Interviewer: The target is endoribonuclease YbeY from Ferrovum.

Target sequence: MAEPHRFHLHLTVQRASRSSLQPSEGQIRQWLRHALRRSAMITVRLVDRPEGRSLNQTFRHKDYPTNVLTFPYPDENPRASTRLHGDLVLCAPVIKAEARLQHKPLLNHYAHLLIHGMLHLQGYDHENETEATLMETLEIDLLTQLSIPNPYLDCPAHG

Starting binder sequence: MSQLQLMGKYSSLISKLLDEVKKKHPNFSDDELAKLYVEVIKAFLKLRKKGDKNAYEKVFKEFVQ

Co-folded model of the target and the binder:
Amino acid sequence: MAEPHRFHLHLTVQRASRSSLQPSEGQIRQWLRHALRRSAMITVRLVDRPEGRSLNQTFRHKDYPTNVLTFPYPDENPRASTRLHGDLVLCAPVIKAEARLQHKPLLNHYAHLLIHGMLHLQGYDHENETEATLMETLEIDLLTQLSIPNPYLDCPAHG
Amino acid sequence: MSQLQLMGKYSSLISKLLDEVKKKHPNFSDDELAKLYVEVIKAFLKLRKKGDKNAYEKVFKEFVQ
């Protein structure tokens, strides 16, 4: 049996996109909880391209909308709180276009990006080859447990 | 404190400002809206970096009213 779930997720979902077929709060909660390794307060905000572009430009210096932006918030008072605090901003029309171009179910693409972003918020990173491999392996394992295919497969014959 | 840390600390207020700005400009193109959003975010962050606790209200007056 897996260890009992000891970590709590406080989730706020903000819908600021007109794109159709966004995941439900229940689906988002399921996916984030699946990747949860410490108690967290997370806001997931779904946005359209203008907001996604402006955030990417302001905080990443890239003038185009990207699929997901992660905003970790350092604990200013570590004695008072051990909870992770952060935001995940998802550009819904970009995610929808990517899923179509990659021929994958839209909700599978959302699940991958939310799990990926949740791992980033928790301090998993890819600053070196070992960390990148560990993070990808964990993502694949978590997605497989949800019956979602490995998102990093480009061409099965060449790996 | 980096811009990322400033944004996160006040993200709910920034989000609220962007929602209100969008409502005021229903006919803006995506390019016009994105450029305006950058100015709104910069104005808010500049005031918060100075410690101005009325940053939300000042940006709202300038860009929404």
């Amino acid at each position: 049996m897996a260890e009992p779930h000891r970590f709590h997720l406080h989730l706020t979902v903000q819908r600021a996109s007109r794109s159709s077929l966004q995941p439900s709060e229940g689906q988002i909660r399921q996916w984030l909880r699946h990747a949860l390794r410490r108690s967290a307060m997370i806001t997931v905000r779904l946005v359209d391209r203008p907001e996604g572009r402006s955030l990417n430009q302001t905080f990443r210096h890239k003038d185009y909308p990207t699929n997901v932006l992660t905003f970790p918030y350092p604990d200013e008072n570590p004695r008072a709180s051990t909870r992770l605090h952060g935001d995940l901003v998802l550009c819904a029309p970009v995610i929808k276009a990517e899923a179509r171009l990659q021929h994958k179910p839209l909700l599978n693409h959302y699940a991958h990006l939310l799990i990926h972003g949740m791992l980033h918020l928790q301090g998993y990173d890819h600053e070196n080859e070992t960390e990148a491999t560990l993070m990808e392996t964990l993502e694949i394992d978590l997605l497989t447990q949800l019956s979602i295919p490995n998102p990093y497969l480009d061409c099965p014959a060449h790996g | 404190m980096s811009q990322l840390q400033l944004m996160g600390k006040y993200s709910s207020l920034i989000s609220k400002l962007l929602d209100e700005v969008k409502k005021k400009h229903p006919n803006f193109s995506d390019d016009e809206l994105a450029k305006l959003y950058v100015e709104v975010i910069k104005a808010f962050l500049k005031l918060r970096k100075k410690g101005d606790k009325n940053a939300y209200e000042k940006v709202f007056k300038e860009f929404v009213q």

All structures and outcomes here are computed predictions, untested by experiment.

What does the binder edit Y37N do to the interaction with the target?

Designer: It is predicted to loosen it greatly. Y37, on the binder's second helix, lies against target P50, E51 and S54. With asparagine, the binder cannot be placed reliably. A short polar side chain probably covers that helical patch poorly, and the starting design remains the running best.

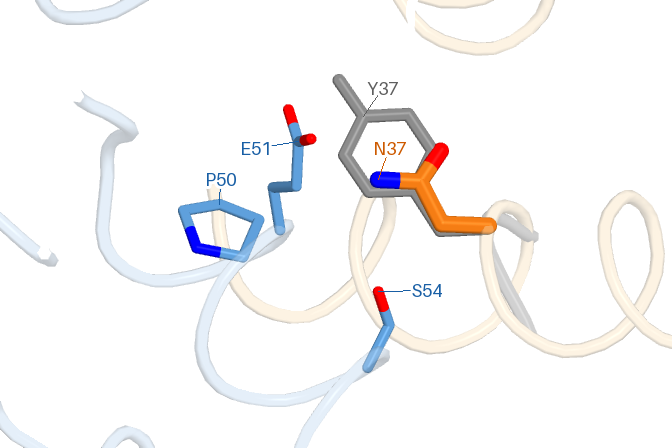
Y37N laid onto the earlier pose, with the old side chain gray, the new one orange, and target P50, E51 and S54 blue. Here and below, any dashes link polar atoms that lie close in one sampled model; the text goes by what most predictions agree on, which may be fewer bonds.

Interviewer: Does the L4F variant still hold onto the target as well as before?

Designer: No, its predicted hold is far weaker. L4, on the binder's first helix, touches target F71. Phenylalanine might seem a natural partner for that ring, but no dependable arrangement emerges, so the contacts cannot explain the loss.

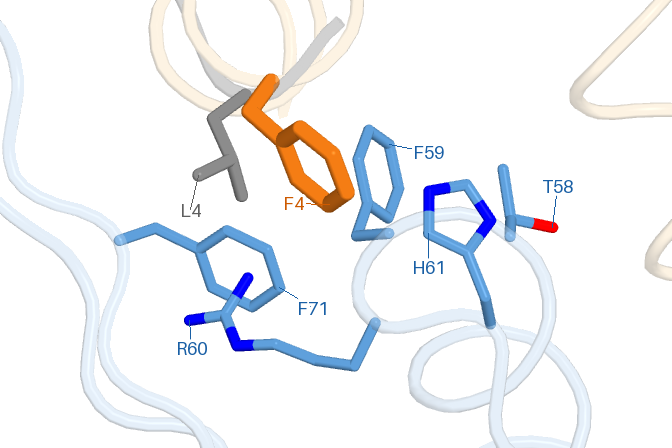
L4F laid onto the earlier pose, near target F59, R60 and F71.

Interviewer: Does the D31A variant lose affinity for the target?

Designer: Yes, a great deal of predicted affinity. D31, on the binder's second helix, forms a salt bridge with target R53. Alanine removes the charge and leaves the binder's placement uncertain, suggesting that this pair helps anchor the helix.

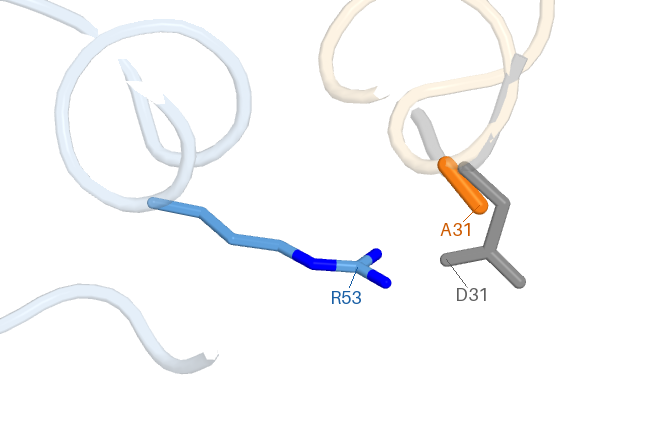
D31A laid onto the earlier pose, beside target R53.

Interviewer: Say what A34S does to the interaction.

Designer: It tightens the modelled interaction greatly. A34, on the binder's second helix, sits against target P50 and R53. Serine keeps both contacts and adds a hydrogen bond to the P50 backbone. The first helix gains too: binder M1, M7 and K9 now meet target P74, L55 and Y73, respectively. The benefit could come from the hydroxyl or from that wider settling. A34S is carried forward.

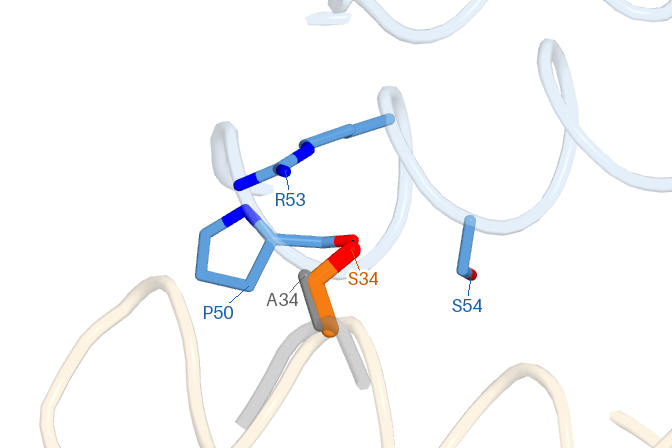
A34S with target P50, R53 and S54.

Interviewer: With L4E added, does the binder hold on as well as before?

Designer: Yes, and it is predicted to hold better. In the running best, binder L4 touches target F71 and P72. Glutamate keeps those contacts while forming a salt bridge with target R60, which plausibly helps in this setting. L4E/A34S becomes the running best.

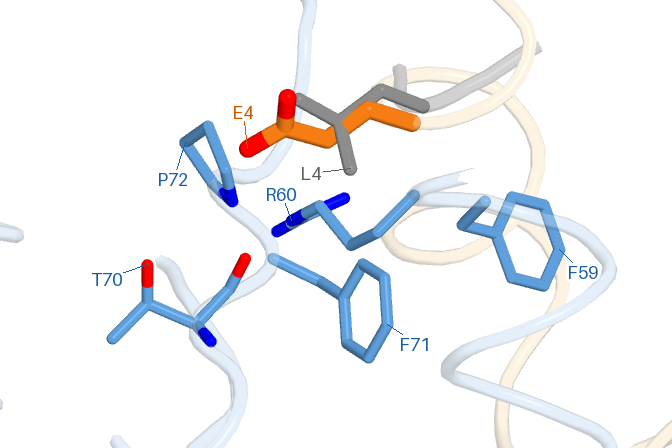
L4E with target R60, F71 and P72.

Interviewer: Does the D19E variant lose affinity?

Designer: Yes, the computed loss is large. D19, on the binder's first helix, pairs with target R45 while lying near the like charge of target E51. Glutamate keeps the salt bridge and is no longer close to E51, which ought to be favorable. The contacts do not explain this result, and aspartate stays.

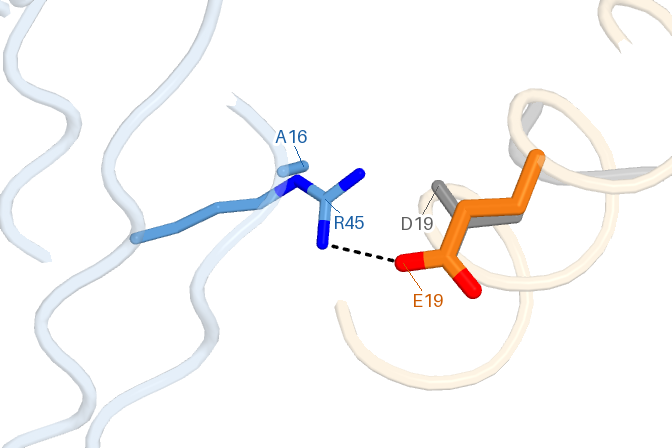
D19E with target A16 and R45.

Interviewer: What does S15F do to the interaction?

Designer: It tightens it in the prediction. S15, on the binder's first helix, contacts only target R45. Phenylalanine extends across R45, D87 and V89 on the target's strands, and that broader coverage probably helps.

Elsewhere, binder Q3 gains a hydrogen bond to the backbone of target T58, and binder K9 a salt bridge with target E76. Binder M1, E4 and M7 lose touch with target P74, F71 and L55, respectively. The running best is now L4E/S15F/A34S.

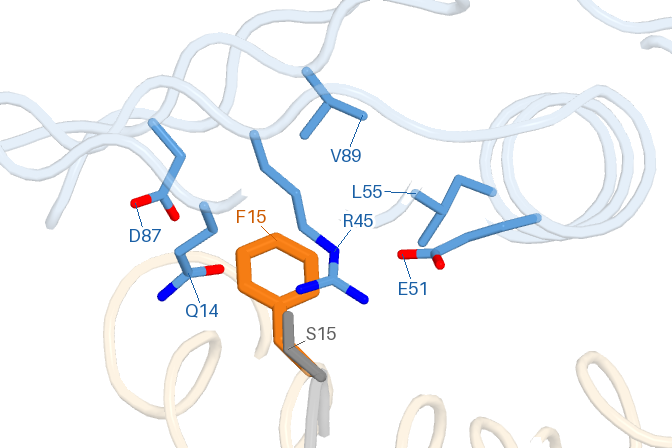
S15F with target R45, D87 and V89.

Interviewer: Does the I41R variant hold on as well as the running best?

Designer: No, it is expected to hold far less well. I41, on the binder's second helix, makes a hydrophobic contact with target F59. Arginine instead hydrogen bonds to the backbone of target F71 and P72 and lies against F71 and Y73, with the binder docked differently. A long charged side chain probably cannot be accommodated beside F59 in the earlier arrangement.

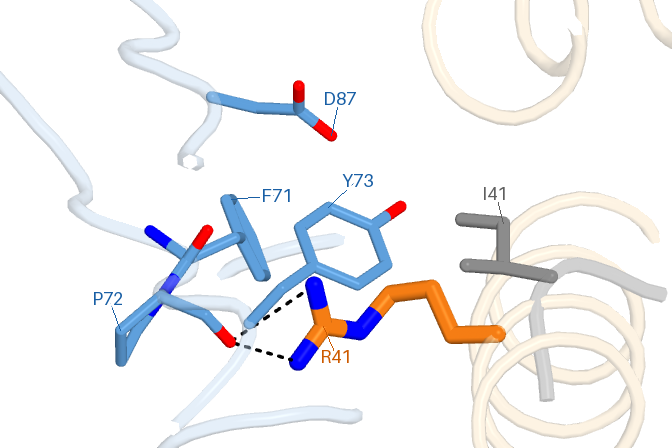
I41R with the old binder laid onto the new pose, near target F71, P72 and Y73.

Interviewer: Does L45I cost any affinity?

Designer: No, predicted affinity is preserved. L45, on the binder's second helix, also touches target F59. Isoleucine makes no consistent target contact, and binder F15 loses its contact with target D87. Neither contact appears essential, but without a gain, leucine stays.

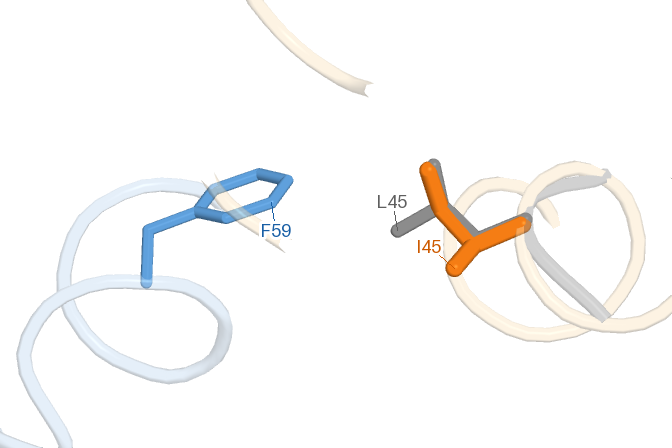
L45I with target F59.

Interviewer: Say what E4I does to the interaction.

Designer: Nothing notable; the modelled interaction holds. The binder trades its salt bridge with target R60 for hydrophobic contacts with target F59 and F71, while binder M1 regains target P74. One kind of contact seems to compensate for the other. E4 is retained.

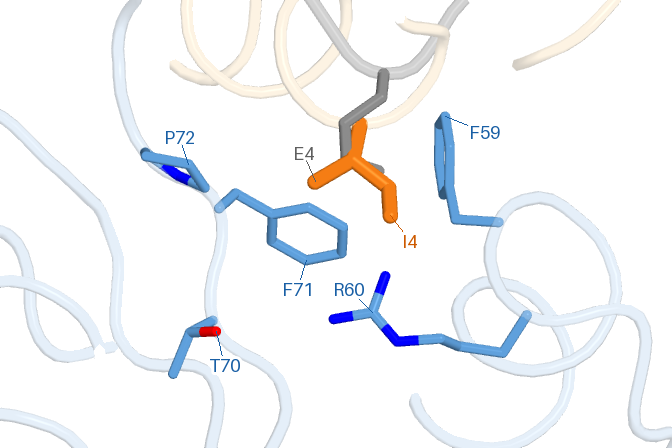
E4I with target F59, R60 and F71.

Interviewer: Does the Q3T variant still hold on as well?

Designer: Yes, about as well in the prediction. Near the start of the binder's first helix, threonine keeps glutamine's contact with target F59 but gives up the hydrogen bond to the backbone of target T58. That bond appears dispensable. The running best keeps Q3.

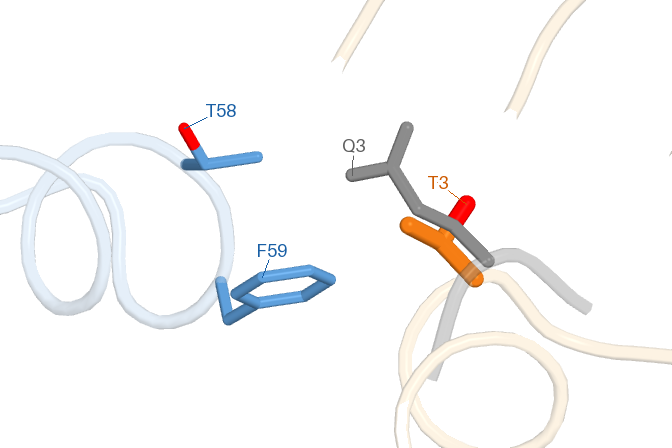
Q3T with target T58 and F59.

Interviewer: Does the F15Y variant lose affinity?

Designer: No, computed affinity is about the same. Tyrosine covers target R45, D87 and V89 as phenylalanine does, and adds a hydrogen bond to D87. That bond may only repay the cost of taking polar groups out of water. The binder keeps F15.

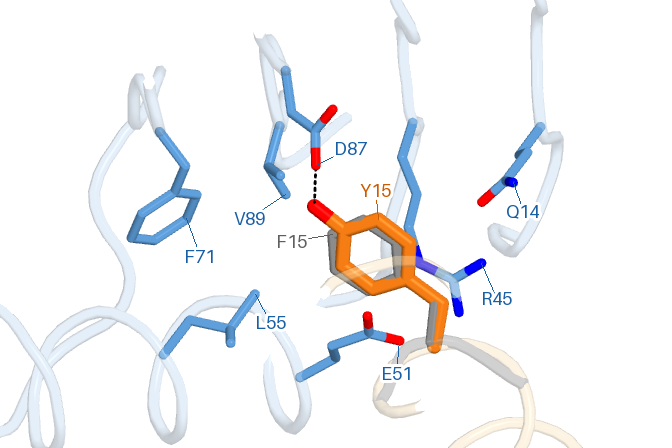
F15Y with target R45, D87 and V89.

Interviewer: How does K22Y affect the interaction?

Designer: It leaves the predicted strength much as it is. K22, on the binder's first helix, forms a salt bridge with target D48, whereas tyrosine only grazes target R18. Binder Q3 also loses its bond to target T58, and binder F15 its contact with target D87. The D48 pairing seems to contribute little, though K22 stays.

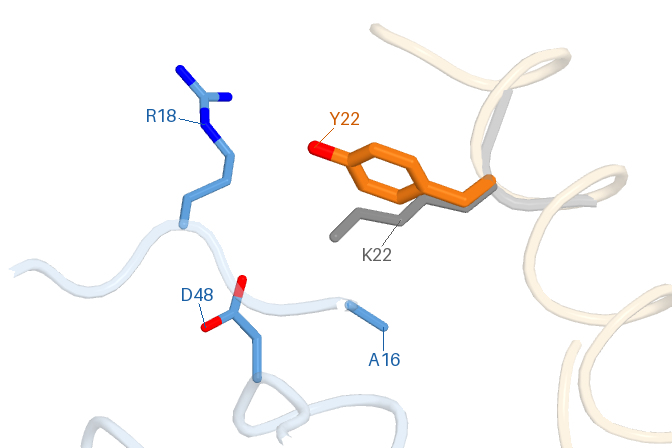
K22Y with target A16, R18 and D48.

Interviewer: Does the L45P variant keep its hold on the target?

Designer: No, the predicted hold is much weaker. Leucine rests against target F59, while proline leaves the binder without a reliable placement. Since isoleucine gives up that contact harmlessly, the likelier cause is disruption of the binder's second helix: proline constrains the backbone and lacks the amide hydrogen that helical bonding needs.

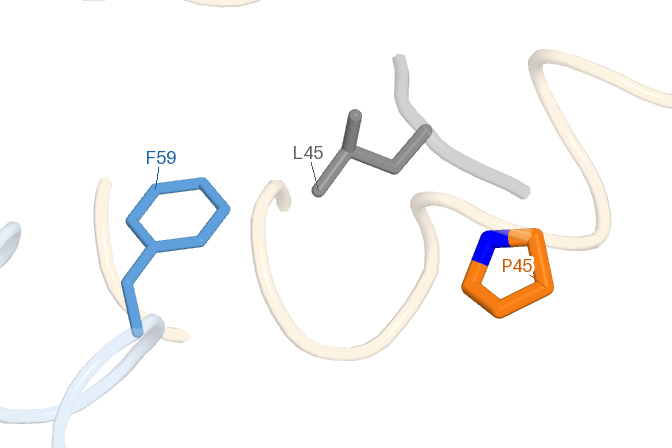
L45P laid onto the earlier pose, beside target F59.

Interviewer: Does going back to alanine with S34A lose affinity?

Designer: No, affinity is predicted to be preserved. Alanine loses the hydrogen bond to the backbone of target P50, but still touches that residue and also meets target R53. Serine's large earlier benefit therefore seems to depend on context, perhaps mattering less once binder E4 and F15 are present. S34 stays in the running best.

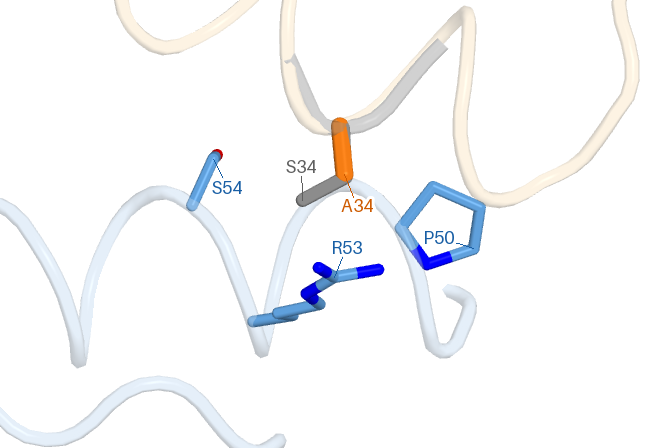
S34A with target P50, R53 and S54.

Interviewer: Say what F15W does to the interaction.

Designer: Little changes in its computed strength. Tryptophan keeps the contacts with target R45, D87 and V89, reaches target Q14, L55 and F71, and hydrogen bonds to D87. Phenylalanine apparently already supplies most of what a ring can offer here, and it is retained.

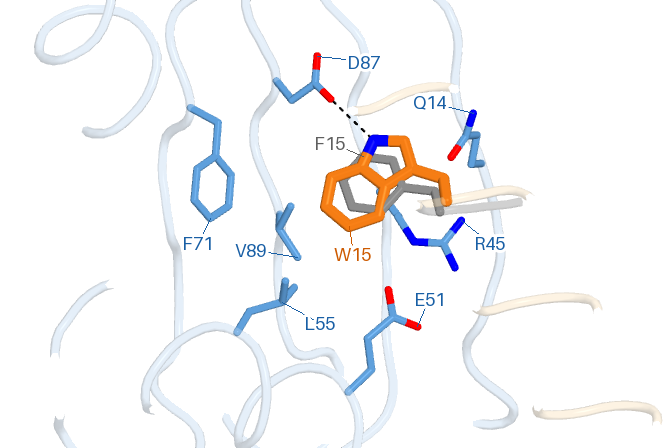
F15W with target Q14, R45, L55, F71, D87 and V89.

Interviewer: Does the E4Y variant hold on as well as before?

Designer: Yes, it is modelled to hold about as well. Tyrosine replaces the salt bridge to target R60 with a hydrogen bond to the backbone of target T70 and contacts with target F71 and P72. Binder Q3 lets go of target T58 and F59. A ring can evidently fit here, so bulk alone is unlikely to explain L4F, which was made in the starting design. E4 stays.

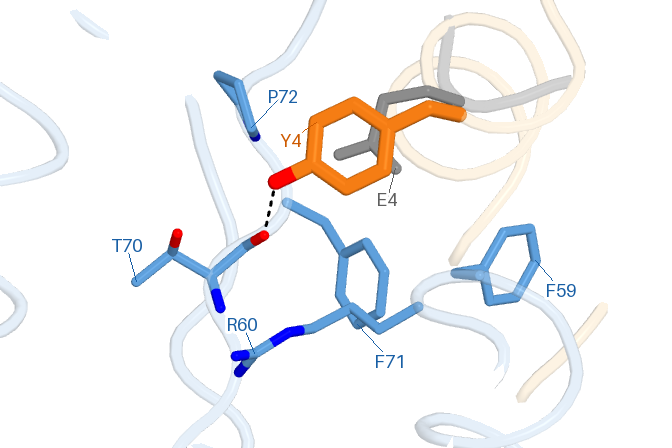
E4Y with target R60, T70, F71 and P72.

Interviewer: Is affinity lost with D30E?

Designer: No, expected affinity is maintained. Either acidic side chain, early in the binder's second helix, rests against target P50, and binder S34 picks up a contact with target R53. The extra length seems harmless here, unlike at binder position 19. The running best keeps D30.

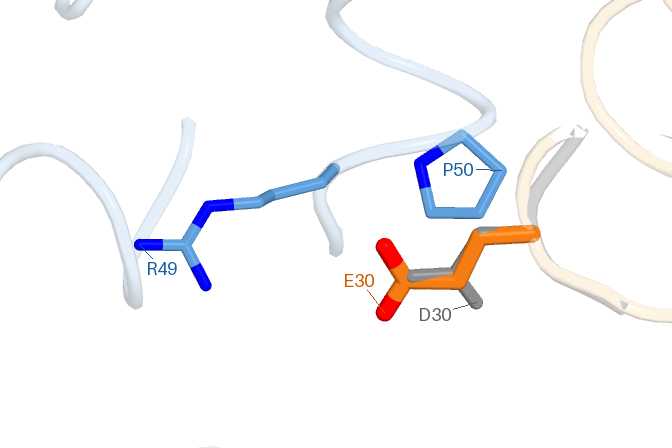
D30E with target R49 and P50.

Interviewer: What does Y37M do to the interaction?

Designer: Nothing notable; it is predicted to hold. Of tyrosine's contacts with target P50, E51 and S54, methionine keeps only E51. Binder S34 gains contact with target R53 and a hydrogen bond to the backbone of target S54. Binder K22 swaps its salt bridge with target D48 for a bond to the backbone of target A16, and binder F15 loses target D87.

A long hydrophobic side chain may substitute better than asparagine, although those variants come from different backgrounds. Y37 stays.

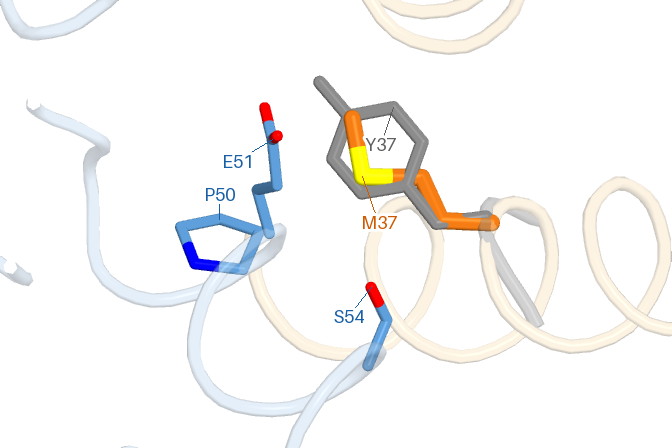
Y37M with target P50, E51 and S54.

Interviewer: Which design is best overall?

Designer: L4E/S15F/A34S, which has a confidently modelled interface and is predicted to bind far better than the start. Several later variants roughly match it.

Its sequence is: MSQEQLMGKYSSLIFKLLDEVKKKHPNFSDDELSKLYVEVIKAFLKLRKKGDKNAYEKVFKEFVQ

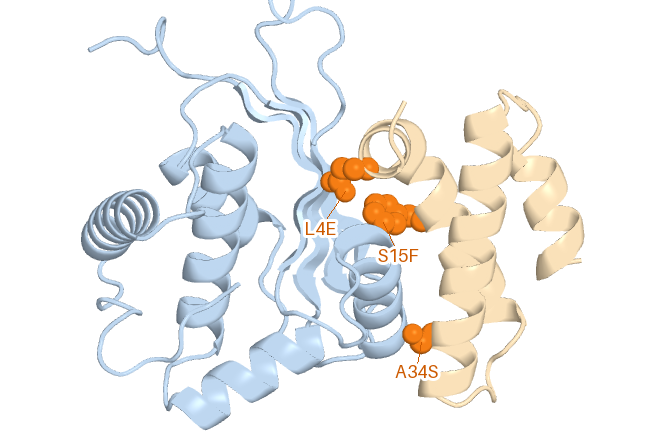
The final complex, with the target pale blue, the binder pale orange, and the side chains changed by L4E/S15F/A34S as orange spheres.

Interviewer: What does this target want from a binder?

Designer: On the binder's first helix, the predictions favor an aromatic side chain at position 15, covering target R45, D87 and V89, and aspartate at 19, paired with R45. At position 4, glutamate reaching target R60 does well, as do isoleucine and tyrosine against target F71.

On the second helix, they favor aspartate at 31 opposite target R53 and a small residue at 34 against target P50, with serine the safer choice across backgrounds. Position 37 suits tyrosine or methionine beside target E51, and position 41 suits hydrophobic isoleucine against target F59. Binder positions 3, 22 and 30 tolerate the substitutions tried, and 45 accepts isoleucine.

The predictions argue against arginine at 41, proline at 45 and even the conservative glutamate at 19. At least in the starting design, they also disfavor asparagine at 37, alanine at 31 and phenylalanine at 4.